Engineer: The target is a HEAT repeat domain-containing protein: MSLVELIAQADARGLAASGLACSDRCVPLVYEDDDLLRPLWAHLADGSDWSESLEKARAALTTVDPGEDEAALLVRRMLEEAPAERSGEALREWADACSLAALQVHRLLDPATEDTAPAADAAEDRDGGTEETSSPLVAAELRRQTVVLELVAEHGANGLRRALDVSIEGRRVLQAVVSRRARSQG

The starting nanobody, numbered sequentially along its chain, is: QVQLQESGGGLVQAGGSLRLSCAASGSIDGVRRTGWYRQAPGKQRELVAAIFPLGGTKYANSVKGRFTISRDNAANTVYLQMNSLKPEDTAVYYCNVGIIDDSYDLDDYWGQGTQVTVSS

Backbone model:
């Protein structure tokens, strides 16, 4: 089942988990506290309202000036656009936007990618065959998004801990890539 | 293991400028942020400025507009340009690198500190 089909079929918990995982993988690139989004995972697990914790996370992000870096701005927007209510079309739209933004962040950071493609190219990665995804970094993100959606679809709330673990691994991969890229760009 | 060496501190008159440098050595994969903290006598260590992997910055309110953090990635060096210095900026300044390691533990590495003294 393709990533586009998995998002289309996901229930509210799956959509929220996917958007949150995409955000959680990328937030350490722009903020100091890796646990910034942890309260949101807790609210997702027990079904409670996350609106107050979401506003706190947004407020924390405003203490950092992202400059004009495209990847940093994409990461900020993922959290800024998160819906206060985890239901309806707003949640689906947000989860879809986070999927595309996270893929684009990975494309922008991958040294093997020649172009900084617009969001349409990230959409092609989700829809296209694996051969069109030339970047190992982007391919790994596609697999992480897929695994998160599958874990929640199969296990419900019991899959959320493993979904969080996938996000932690992805964070480290991105931080290592950025560190290596920065050293080579002297 | 990461080792940090600060330099550039000293005595300066109020209104003057200093530039601090922090050179990092060792393995620096998984860097979450690099920054400067300061500690005045009898006070807690406080964040002065930070720079994040994608170039975003954060400053303490007391130094905004006067201090600028920057980095030279090829040299593994971070800088703090301190302009319009005030006696209240007198402190030991510490370089800090935050890392997430292979076990997903958060590690902080600190330099030994460099003294900045601003006389009136």
């Amino acid at each position: 089942m393709s990533l586009v089909e998995l998002i289309a079929q996901a229930d509210a918990r799956g959509l929220a988990a996917s958007g949150l995982a995409c955000s959680d993988r990328c937030v350490p690139l722009v903020y100091e506290d890796d646990d910034l989004l942890r309260p949101l995972w807790a609210h997702l697990a027990d079904g409670s309202d996350w609106s107050e914790s979401l506003e706190k996370a947004r407020a924390a992000l405003t203490t950092v000036d992202p400059g004009e870096d495209e990847a940093a701005l994409l990461v900020r927007r993922m959290l800024e656009e998160a819906p206060a209510e985890r239901s309806g079309e707003a949640l689906r739209e947000w989860a879809d936007a986070c999927s595309l933004a996270a893929l684009q962040v990975h494309r922008l950071l991958d040294p093997a990618t020649e172009d900084t493609a617009p969001a349409a190219d990230a959409a092609e990665d989700r829809d296209g065959g694996t051969e069109e995804t030339s970047s190992p970094l982007v391919a790994a993100e596609l697999r992480r998004q897929t695994v998160v959606l599958e874990l929640v679809a199969e296990h419900g709330a019991n899959g959320l801990r493993r979904a969080l673990d996938v996000s932690i691994e992805g964070r480290r991969v991105l931080q290592a890539v950025v560190s290596r890229r920065a050293r080579s760009q002297g | 293991q990461v080792q940090l060496q600060e330099s550039g501190g000293g005595l300066v008159q109020a209104g003057g400028s200093l530039r601090l440098s922090c050179a990092a050595s060792g393995s620096i994969d998984g860097v979450r942020r690099t920054g400067w903290y300061r500690q005045a006598p009898g006070k807690q260590r406080e964040l002065v400025a930070a720079i994040f992997p994608l170039g975003g910055t954060k400053y303490a309110n007391s130094v905004k507009g006067r201090f600028t953090i920057s980095r030279d990635n090829a040299a593994n060096t971070v800088y703090l340009q301190m302009n319009s210095l005030k006696p209240e900026d007198t402190a030991v300044y510490y370089c800090n690198v935050g890392i997430i390691d292979d076990s997903y533990d958060l590690d902080d590495y600190w330099g030994q500190g460099t003294q900045v003294t601003v006389s009136s």

Analyst: Every structure and binding outcome here is computed by a prediction model, not measured.

Engineer: Describe the change in predicted affinity from p.Val31Ile + p.Arg32Ser, in the binder's CDR1.

Analyst: Predicted affinity rises sharply, and this design becomes the incumbent. Val31 only grazed target Ser179, while Ile31 makes a backbone hydrogen bond to it. Arg32's hydrogen bond to the backbone of target Glu32 goes, and the small serine sits lightly by target Gln175. Binder Arg33 takes over the salt bridge to target Glu32 from binder Lys58, and binder Leu106 settles against target Asp33. The loop may fit better overall, but neither change can be credited alone.

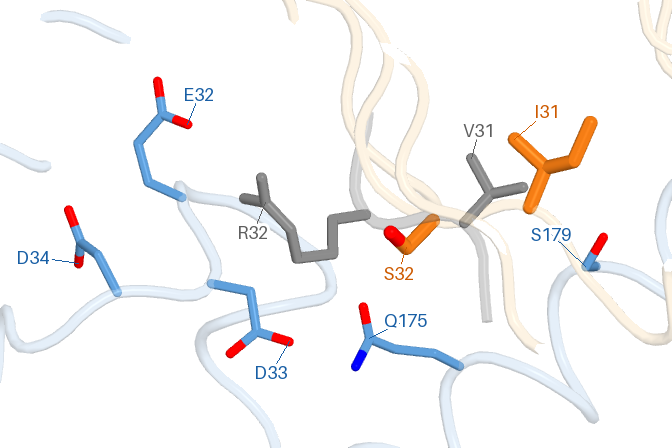
Close-up of p.Val31Ile + p.Arg32Ser, with old side chains gray, new ones orange and target residues, including Glu32, Gln175 and Ser179, blue. The close-ups each come from a single predicted structure, whose polar contacts are dashed; the description keeps to bonds found in a majority of the models.

Engineer: Does p.Arg33Met, also in CDR1, strengthen binding?

Analyst: No, predicted binding gets weaker. Methionine is long but uncharged, so it cannot keep arginine's salt bridge to target Glu32. It merely brushes target Gln175, and the binder adopts a different pose. The charge pair probably helps hold the binder in place.

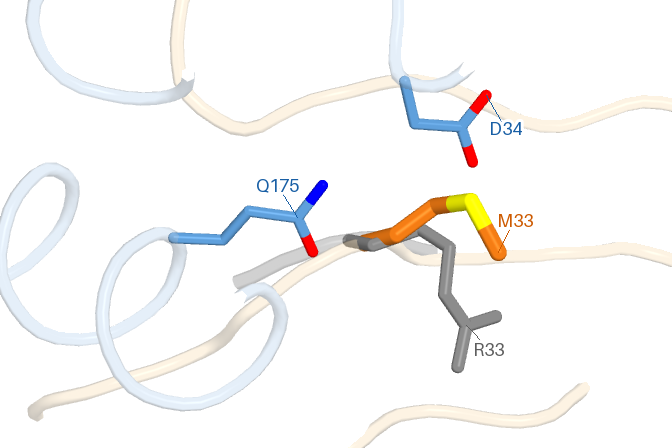
Close-up of p.Arg33Met with target Asp34 and Gln175, the old binder overlaid on the new pose.

Engineer: Is p.Arg33Lys a gain or a loss for binding?

Analyst: A predicted gain, so Lys33 joins Ile31 and Ser32 in the incumbent. Lysine keeps the positive charge and the salt bridge to target Glu32, while binder Ile100 loses contact with target Ala176. The contacts don't explain why lysine beats arginine.

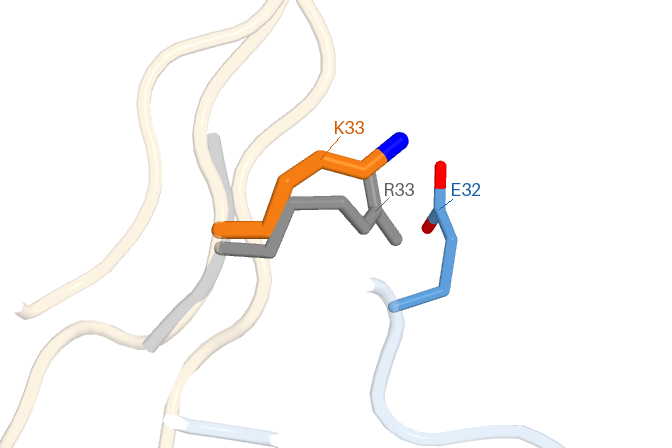
Close-up of p.Arg33Lys with target Glu32.

Engineer: Assume p.Pro53Leu + p.Ile100Leu are introduced, in CDR2 and CDR3. Is binding predicted to drop?

Analyst: Yes, it is predicted to drop steeply. Pro53 rested against target Pro28 and Leu29; leucine leaves Pro28 and reaches target Gln175, Val178 and Ser179. Leu100 keeps target Gln175 and adds Ala176. Meanwhile, binder Ser32 loses the hydrogen bond it makes to Gln175 in the incumbent, and Lys33 loses its salt bridge. The bulkier residue 53 may displace its neighbours, though the two changes aren't separated.

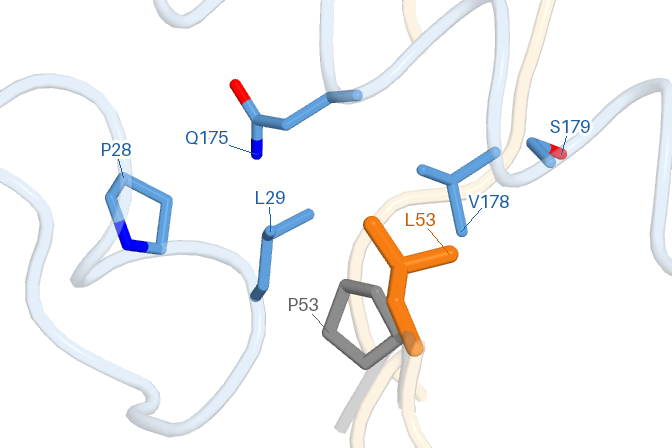
Close-up of p.Pro53Leu with target Pro28, Leu29, Gln175, Val178 and Ser179.

Engineer: What consequence does p.Lys58Thr, in CDR2, have for binding?

Analyst: Modelled binding becomes much weaker. Lys58 lay along target Thr63 and Val64, whereas the short threonine loses both and only skims target Asp35. The hydrogen bond from binder Ser32 to target Gln175 also goes. This lysine has no salt bridge in the incumbent, which suggests that its long side chain matters for packing.

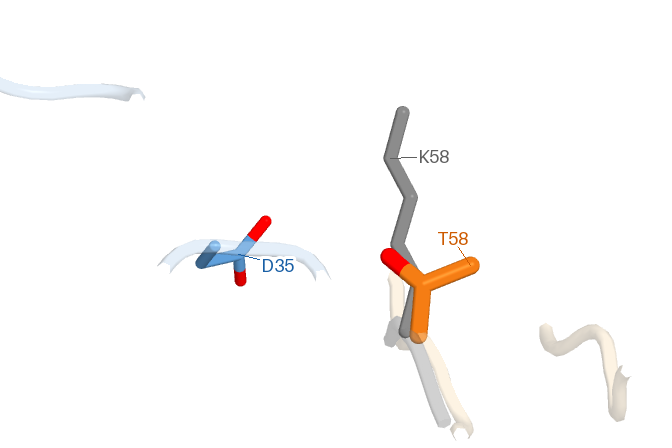
Close-up of p.Lys58Thr with target Asp35, the old binder overlaid on the new pose.

Engineer: Does the p.Pro53Tyr + p.Tyr104Ile design lose affinity?

Analyst: Yes, a great deal of predicted affinity is lost. Tyr53 trades target Pro28 for Gln175 and Val178, and binder Leu54 loses Val178, perhaps crowded out by the ring. In CDR3, Tyr104 covered target Arg172, Val173 and Ala176 on a helix, but isoleucine holds only Arg172. Either change could be responsible.

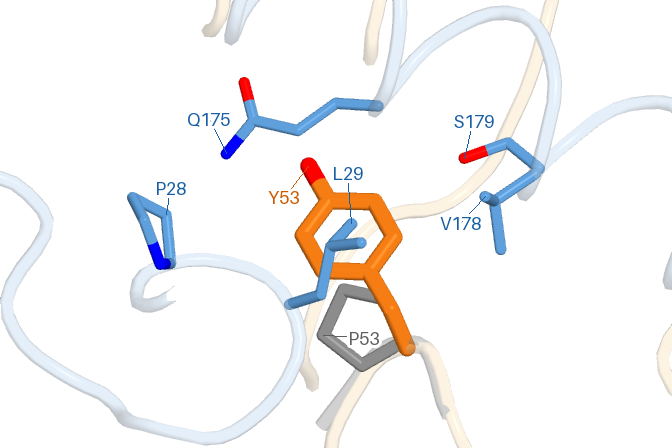
Close-up of p.Pro53Tyr with target Pro28, Leu29, Gln175, Val178 and Ser179.

Engineer: How does predicted affinity respond to p.Phe52Met + p.Leu106Ser, in CDR2 and CDR3?

Analyst: Predicted affinity falls. Methionine touches the same target residues as Phe52, namely Val30, Tyr31, Glu32 and Val64, though with a flexible chain in place of a flat ring. Ser106 gives up leucine's packing against target Asp33 and Arg172 and hardly reaches Asp34. That is the more visible loss, but the methionine may contribute too.

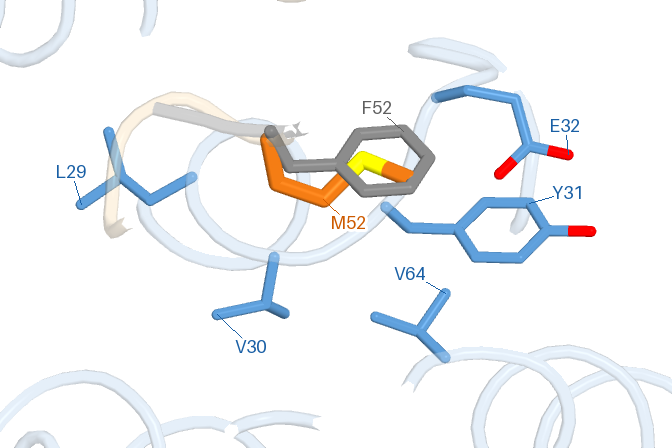
Close-up of p.Phe52Met with target Val30, Tyr31, Glu32 and Val64.

Engineer: Does p.Tyr104Leu on its own strengthen binding?

Analyst: No, computed binding gets weaker. Leucine makes only glancing contact with target Arg172, Val173 and Ala176, where tyrosine lay firmly. The salt bridge to target Glu32 also passes from binder Lys33 to Lys58. Hydrophobicity alone seems insufficient here, and the helix probably suits the reach and broad face of an aromatic ring.

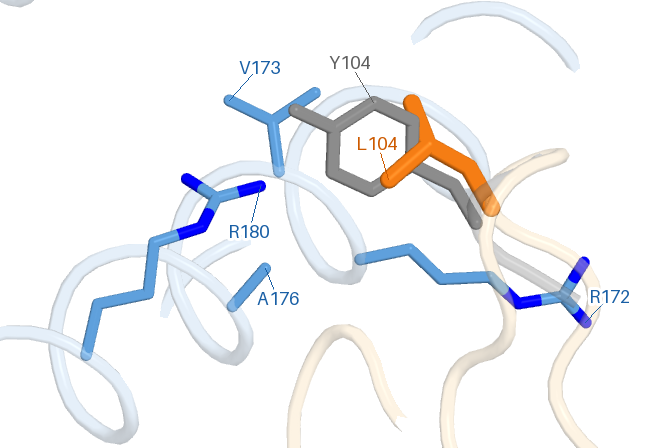
Close-up of p.Tyr104Leu with target Arg172, Val173, Ala176 and Arg180.

Engineer: Is p.Asp29Ser + p.Ile31Ser, in CDR1, a gain or a loss?

Analyst: A large predicted loss. Asp29 made a salt bridge to target Arg180 and a backbone hydrogen bond to Arg183; neutral serine just rests against target Ala182. Ser31 loses isoleucine's backbone bond to target Ser179 and finds no lasting contact. Together they seem to loosen CDR1 from this arginine-rich helix, in unknown shares.

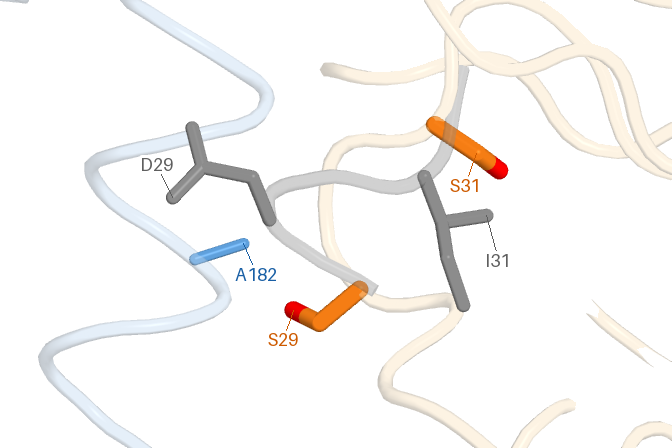
Close-up of p.Asp29Ser + p.Ile31Ser with target Ala182, the old binder overlaid on the new pose.

Engineer: Suppose p.Thr57His + p.Leu106Trp go into CDR2 and CDR3. Is binding predicted to drop?

Analyst: Yes, it is predicted to drop a long way. His57 keeps threonine's backbone pairing with target Asp65 and adds another hydrogen bond and packing there. Trp106 leaves target Asp33, makes a backbone hydrogen bond to Arg172 and leans on Gln175. However, binder Tyr104 loses target Arg172 and Val173. The large indole may disturb CDR3, although histidine cannot be cleared.

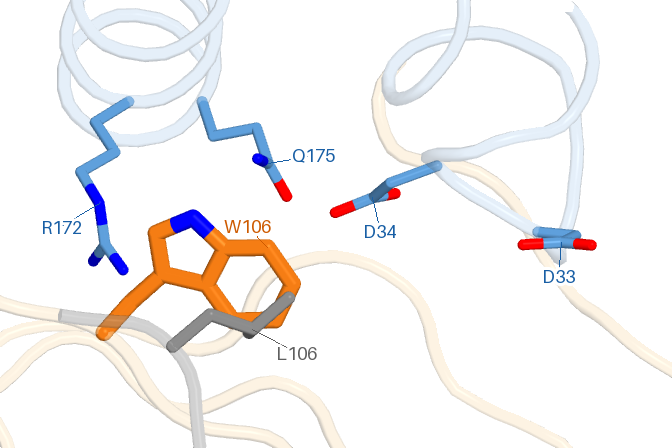
Close-up of p.Leu106Trp with target Asp33, Asp34, Arg172 and Gln175.

Engineer: What does p.Pro53Met + p.Leu54Ile, in CDR2, do to binding?

Analyst: Predicted binding becomes far weaker. Leu54 sat in a hydrophobic pocket of target Leu29, Ala71, Ala72, Leu109 and Val178, with its backbone bonded to that of Leu29. Isoleucine, branched nearer the backbone, keeps most of the pocket but loses Val178 and the bond. Met53 abandons target Pro28 and Leu29 for Gln175, Val178 and Ser179. Shape plausibly matters at both positions, since the new residues are hydrophobic too.

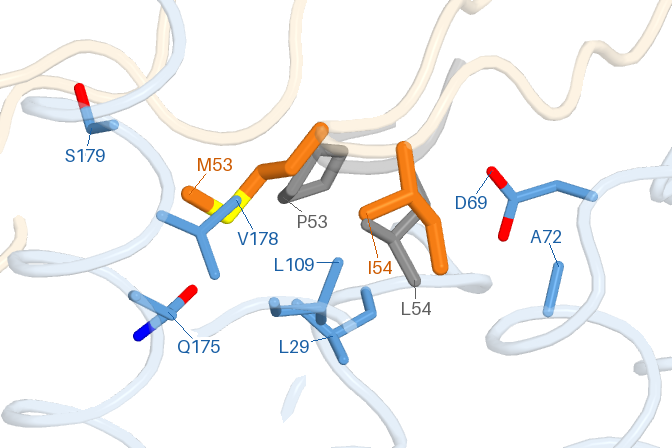
Close-up of p.Pro53Met + p.Leu54Ile with target Leu29, Ala72, Leu109, Gln175, Val178 and Ser179.

Engineer: Does the p.Leu54Asp + p.Gly56Ser design, in the same loop, lose affinity?

Analyst: Yes, predicted affinity is heavily reduced. The pose changes, and Asp54 leaves the pocket to hydrogen-bond with target Ser179. Gly56 lay lightly beside target Val64, Asp65 and Pro66, while serine has no stable partner. The cost of burying a carboxylate among hydrophobic side chains is a likely cause, though it isn't tested alone.

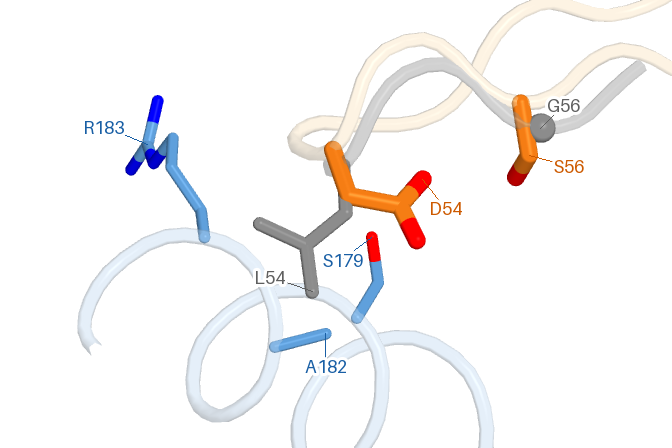
Close-up of p.Leu54Asp + p.Gly56Ser with target Ser179, Ala182 and Arg183, the old binder overlaid on the new pose.

Engineer: Describe the effect of p.Lys33Asn + p.Ile100His on predicted affinity.

Analyst: Predicted affinity falls sharply. Short, neutral Asn33 scarcely reaches target Glu32, lysine's salt bridge partner. His100 keeps target Gln175 and adds Ala176, but binder Ser32 loses its hydrogen bond to Gln175 and Tyr104 loses target Arg172. The result fits a preference for positive charge at binder position 33, as the methionine design does, while histidine's share is unclear.

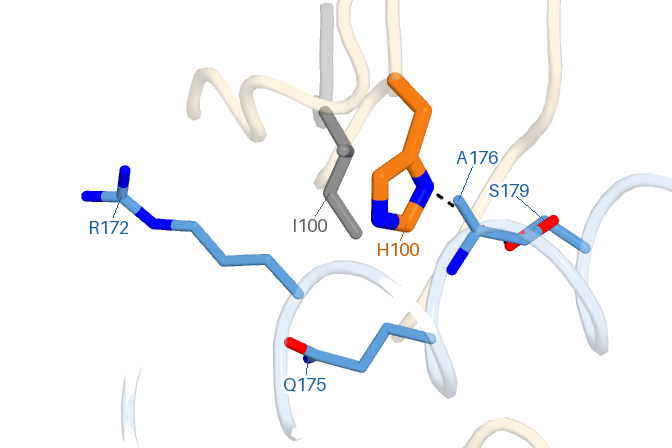
Close-up of p.Ile100His with target Arg172, Gln175, Ala176 and Ser179.

Engineer: Does p.Thr57Gly + p.Tyr104Asp strengthen binding?

Analyst: No, modelled binding gets much weaker. Gly57 retains the backbone pairing with target Asp65, which needs no side chain. Asp104 forms a salt bridge to target Arg180 but gives up the ring's contacts with Arg172, Val173 and Ala176. The new charge pair apparently doesn't replace that packing, and glycine's flexibility may add to the cost.

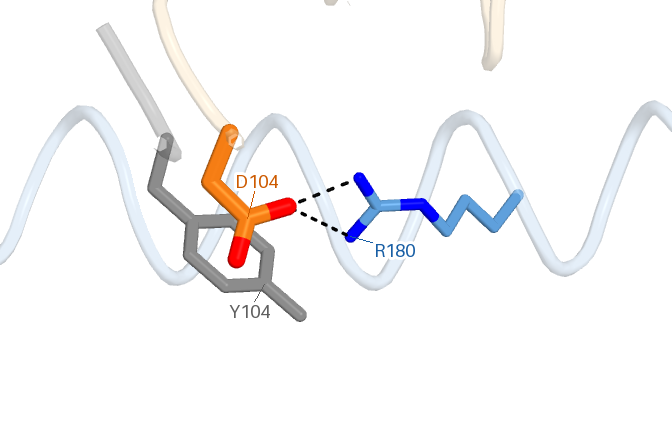
Close-up of p.Tyr104Asp with target Arg180, the old binder overlaid on the new pose.

Engineer: Is p.Gly56Ala, in CDR2, a gain or a loss?

Analyst: Seemingly neither: the prediction is about level, so the incumbent keeps Gly56. Where glycine just skirted target Val64, Asp65 and Pro66, alanine's methyl meets target Val30. Binder Pro53 loses target Pro28, so the small gain and loss may cancel.

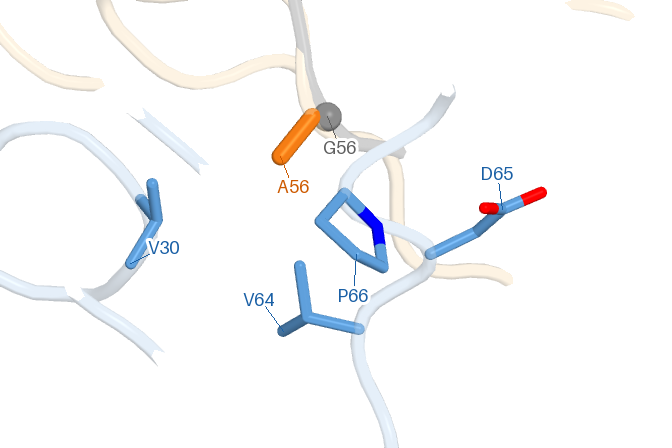
Close-up of p.Gly56Ala with target Val30, Val64, Asp65 and Pro66.

Engineer: Assume p.Phe52Ser is introduced. Is binding predicted to drop?

Analyst: Yes, a drop is predicted. Serine hydrogen-bonds to the backbone of target Leu29 and still touches Val30, but loses the ring's contacts with Tyr31, Glu32 and Val64. Binder Tyr104 also shifts from target Arg172 to Arg180. A small polar group seems a poor substitute for the broad nonpolar surface of phenylalanine.

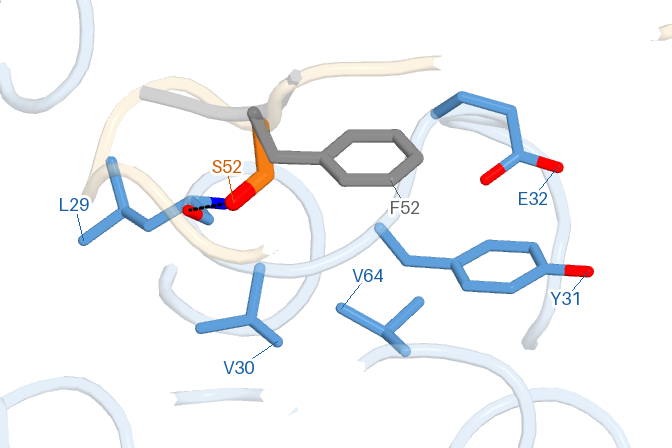
Close-up of p.Phe52Ser with target Leu29, Val30, Tyr31, Glu32 and Val64.

Engineer: What consequence does p.Ser32Leu + p.Tyr104Asp have for binding?

Analyst: Computed binding becomes much weaker. Leu32 lies against target Gln175 but lacks the hydroxyl for serine's hydrogen bond, and neighbouring Ile31 loses its backbone bond to target Ser179. Asp104 again swaps packing on the helix for a salt bridge to target Arg180. Both designs with Asp104 fare poorly, which casts suspicion on it, though each carries a second change.

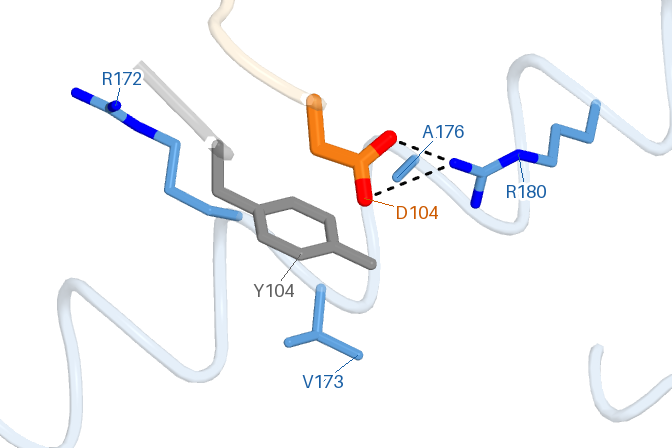
Close-up of p.Tyr104Asp with target Arg172, Val173, Ala176 and Arg180.

Engineer: Which design is best overall?

Analyst: The incumbent, carrying p.Val31Ile + p.Arg32Ser + p.Arg33Lys. It is predicted to bind far better than the starting nanobody, and its interface is modelled with confidence. Its sequence is: QVQLQESGGGLVQAGGSLRLSCAASGSIDGISKTGWYRQAPGKQRELVAAIFPLGGTKYANSVKGRFTISRDNAANTVYLQMNSLKPEDTAVYYCNVGIIDDSYDLDDYWGQGTQVTVSS

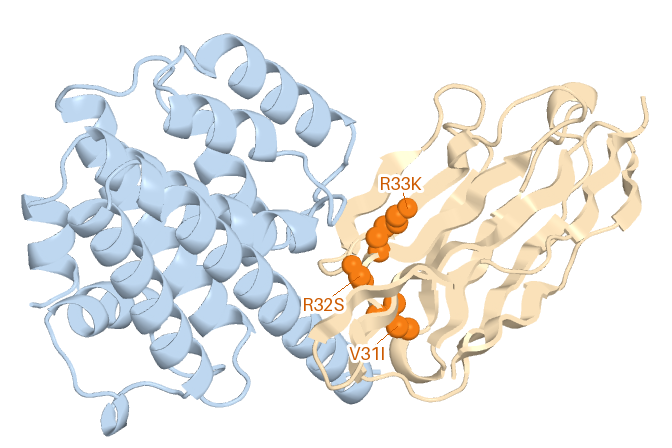
The whole final complex, with the target pale blue, the binder pale orange and side chains that differ from the start as orange spheres.

Engineer: What does this target want from a binder?

Analyst: In CDR1, the predictions favor a positive charge at position 33, lysine over arginine, facing target Glu32. They also favor acidic Asp29 near target Arg180, Ile31 bonding through its backbone to target Ser179, and a small polar Ser32 at target Gln175, though these are only tested in pairs.

In CDR2, they favor aromatic Phe52 against target Val30, Tyr31 and Val64, and the long Lys58 along target Thr63 and Val64. Compact Pro53, Leu54 in the pocket around target Leu29 and Leu109, and Thr57's backbone pairing with target Asp65 look worth keeping, again on paired evidence. Position 56 accepts glycine or alanine.

In CDR3, they favor the ring of Tyr104 across target Arg172, Val173 and Ala176, flanked by the medium-sized hydrophobic Ile100 and Leu106.

They argue against a neutral residue at binder position 33, a short one at 58 and losing the rings at 52 or 104, and more tentatively against bulk at 53 or charge at 54. Added contacts are no guarantee, since several designs gain a hydrogen bond or salt bridge while losing packing and are predicted to bind less well.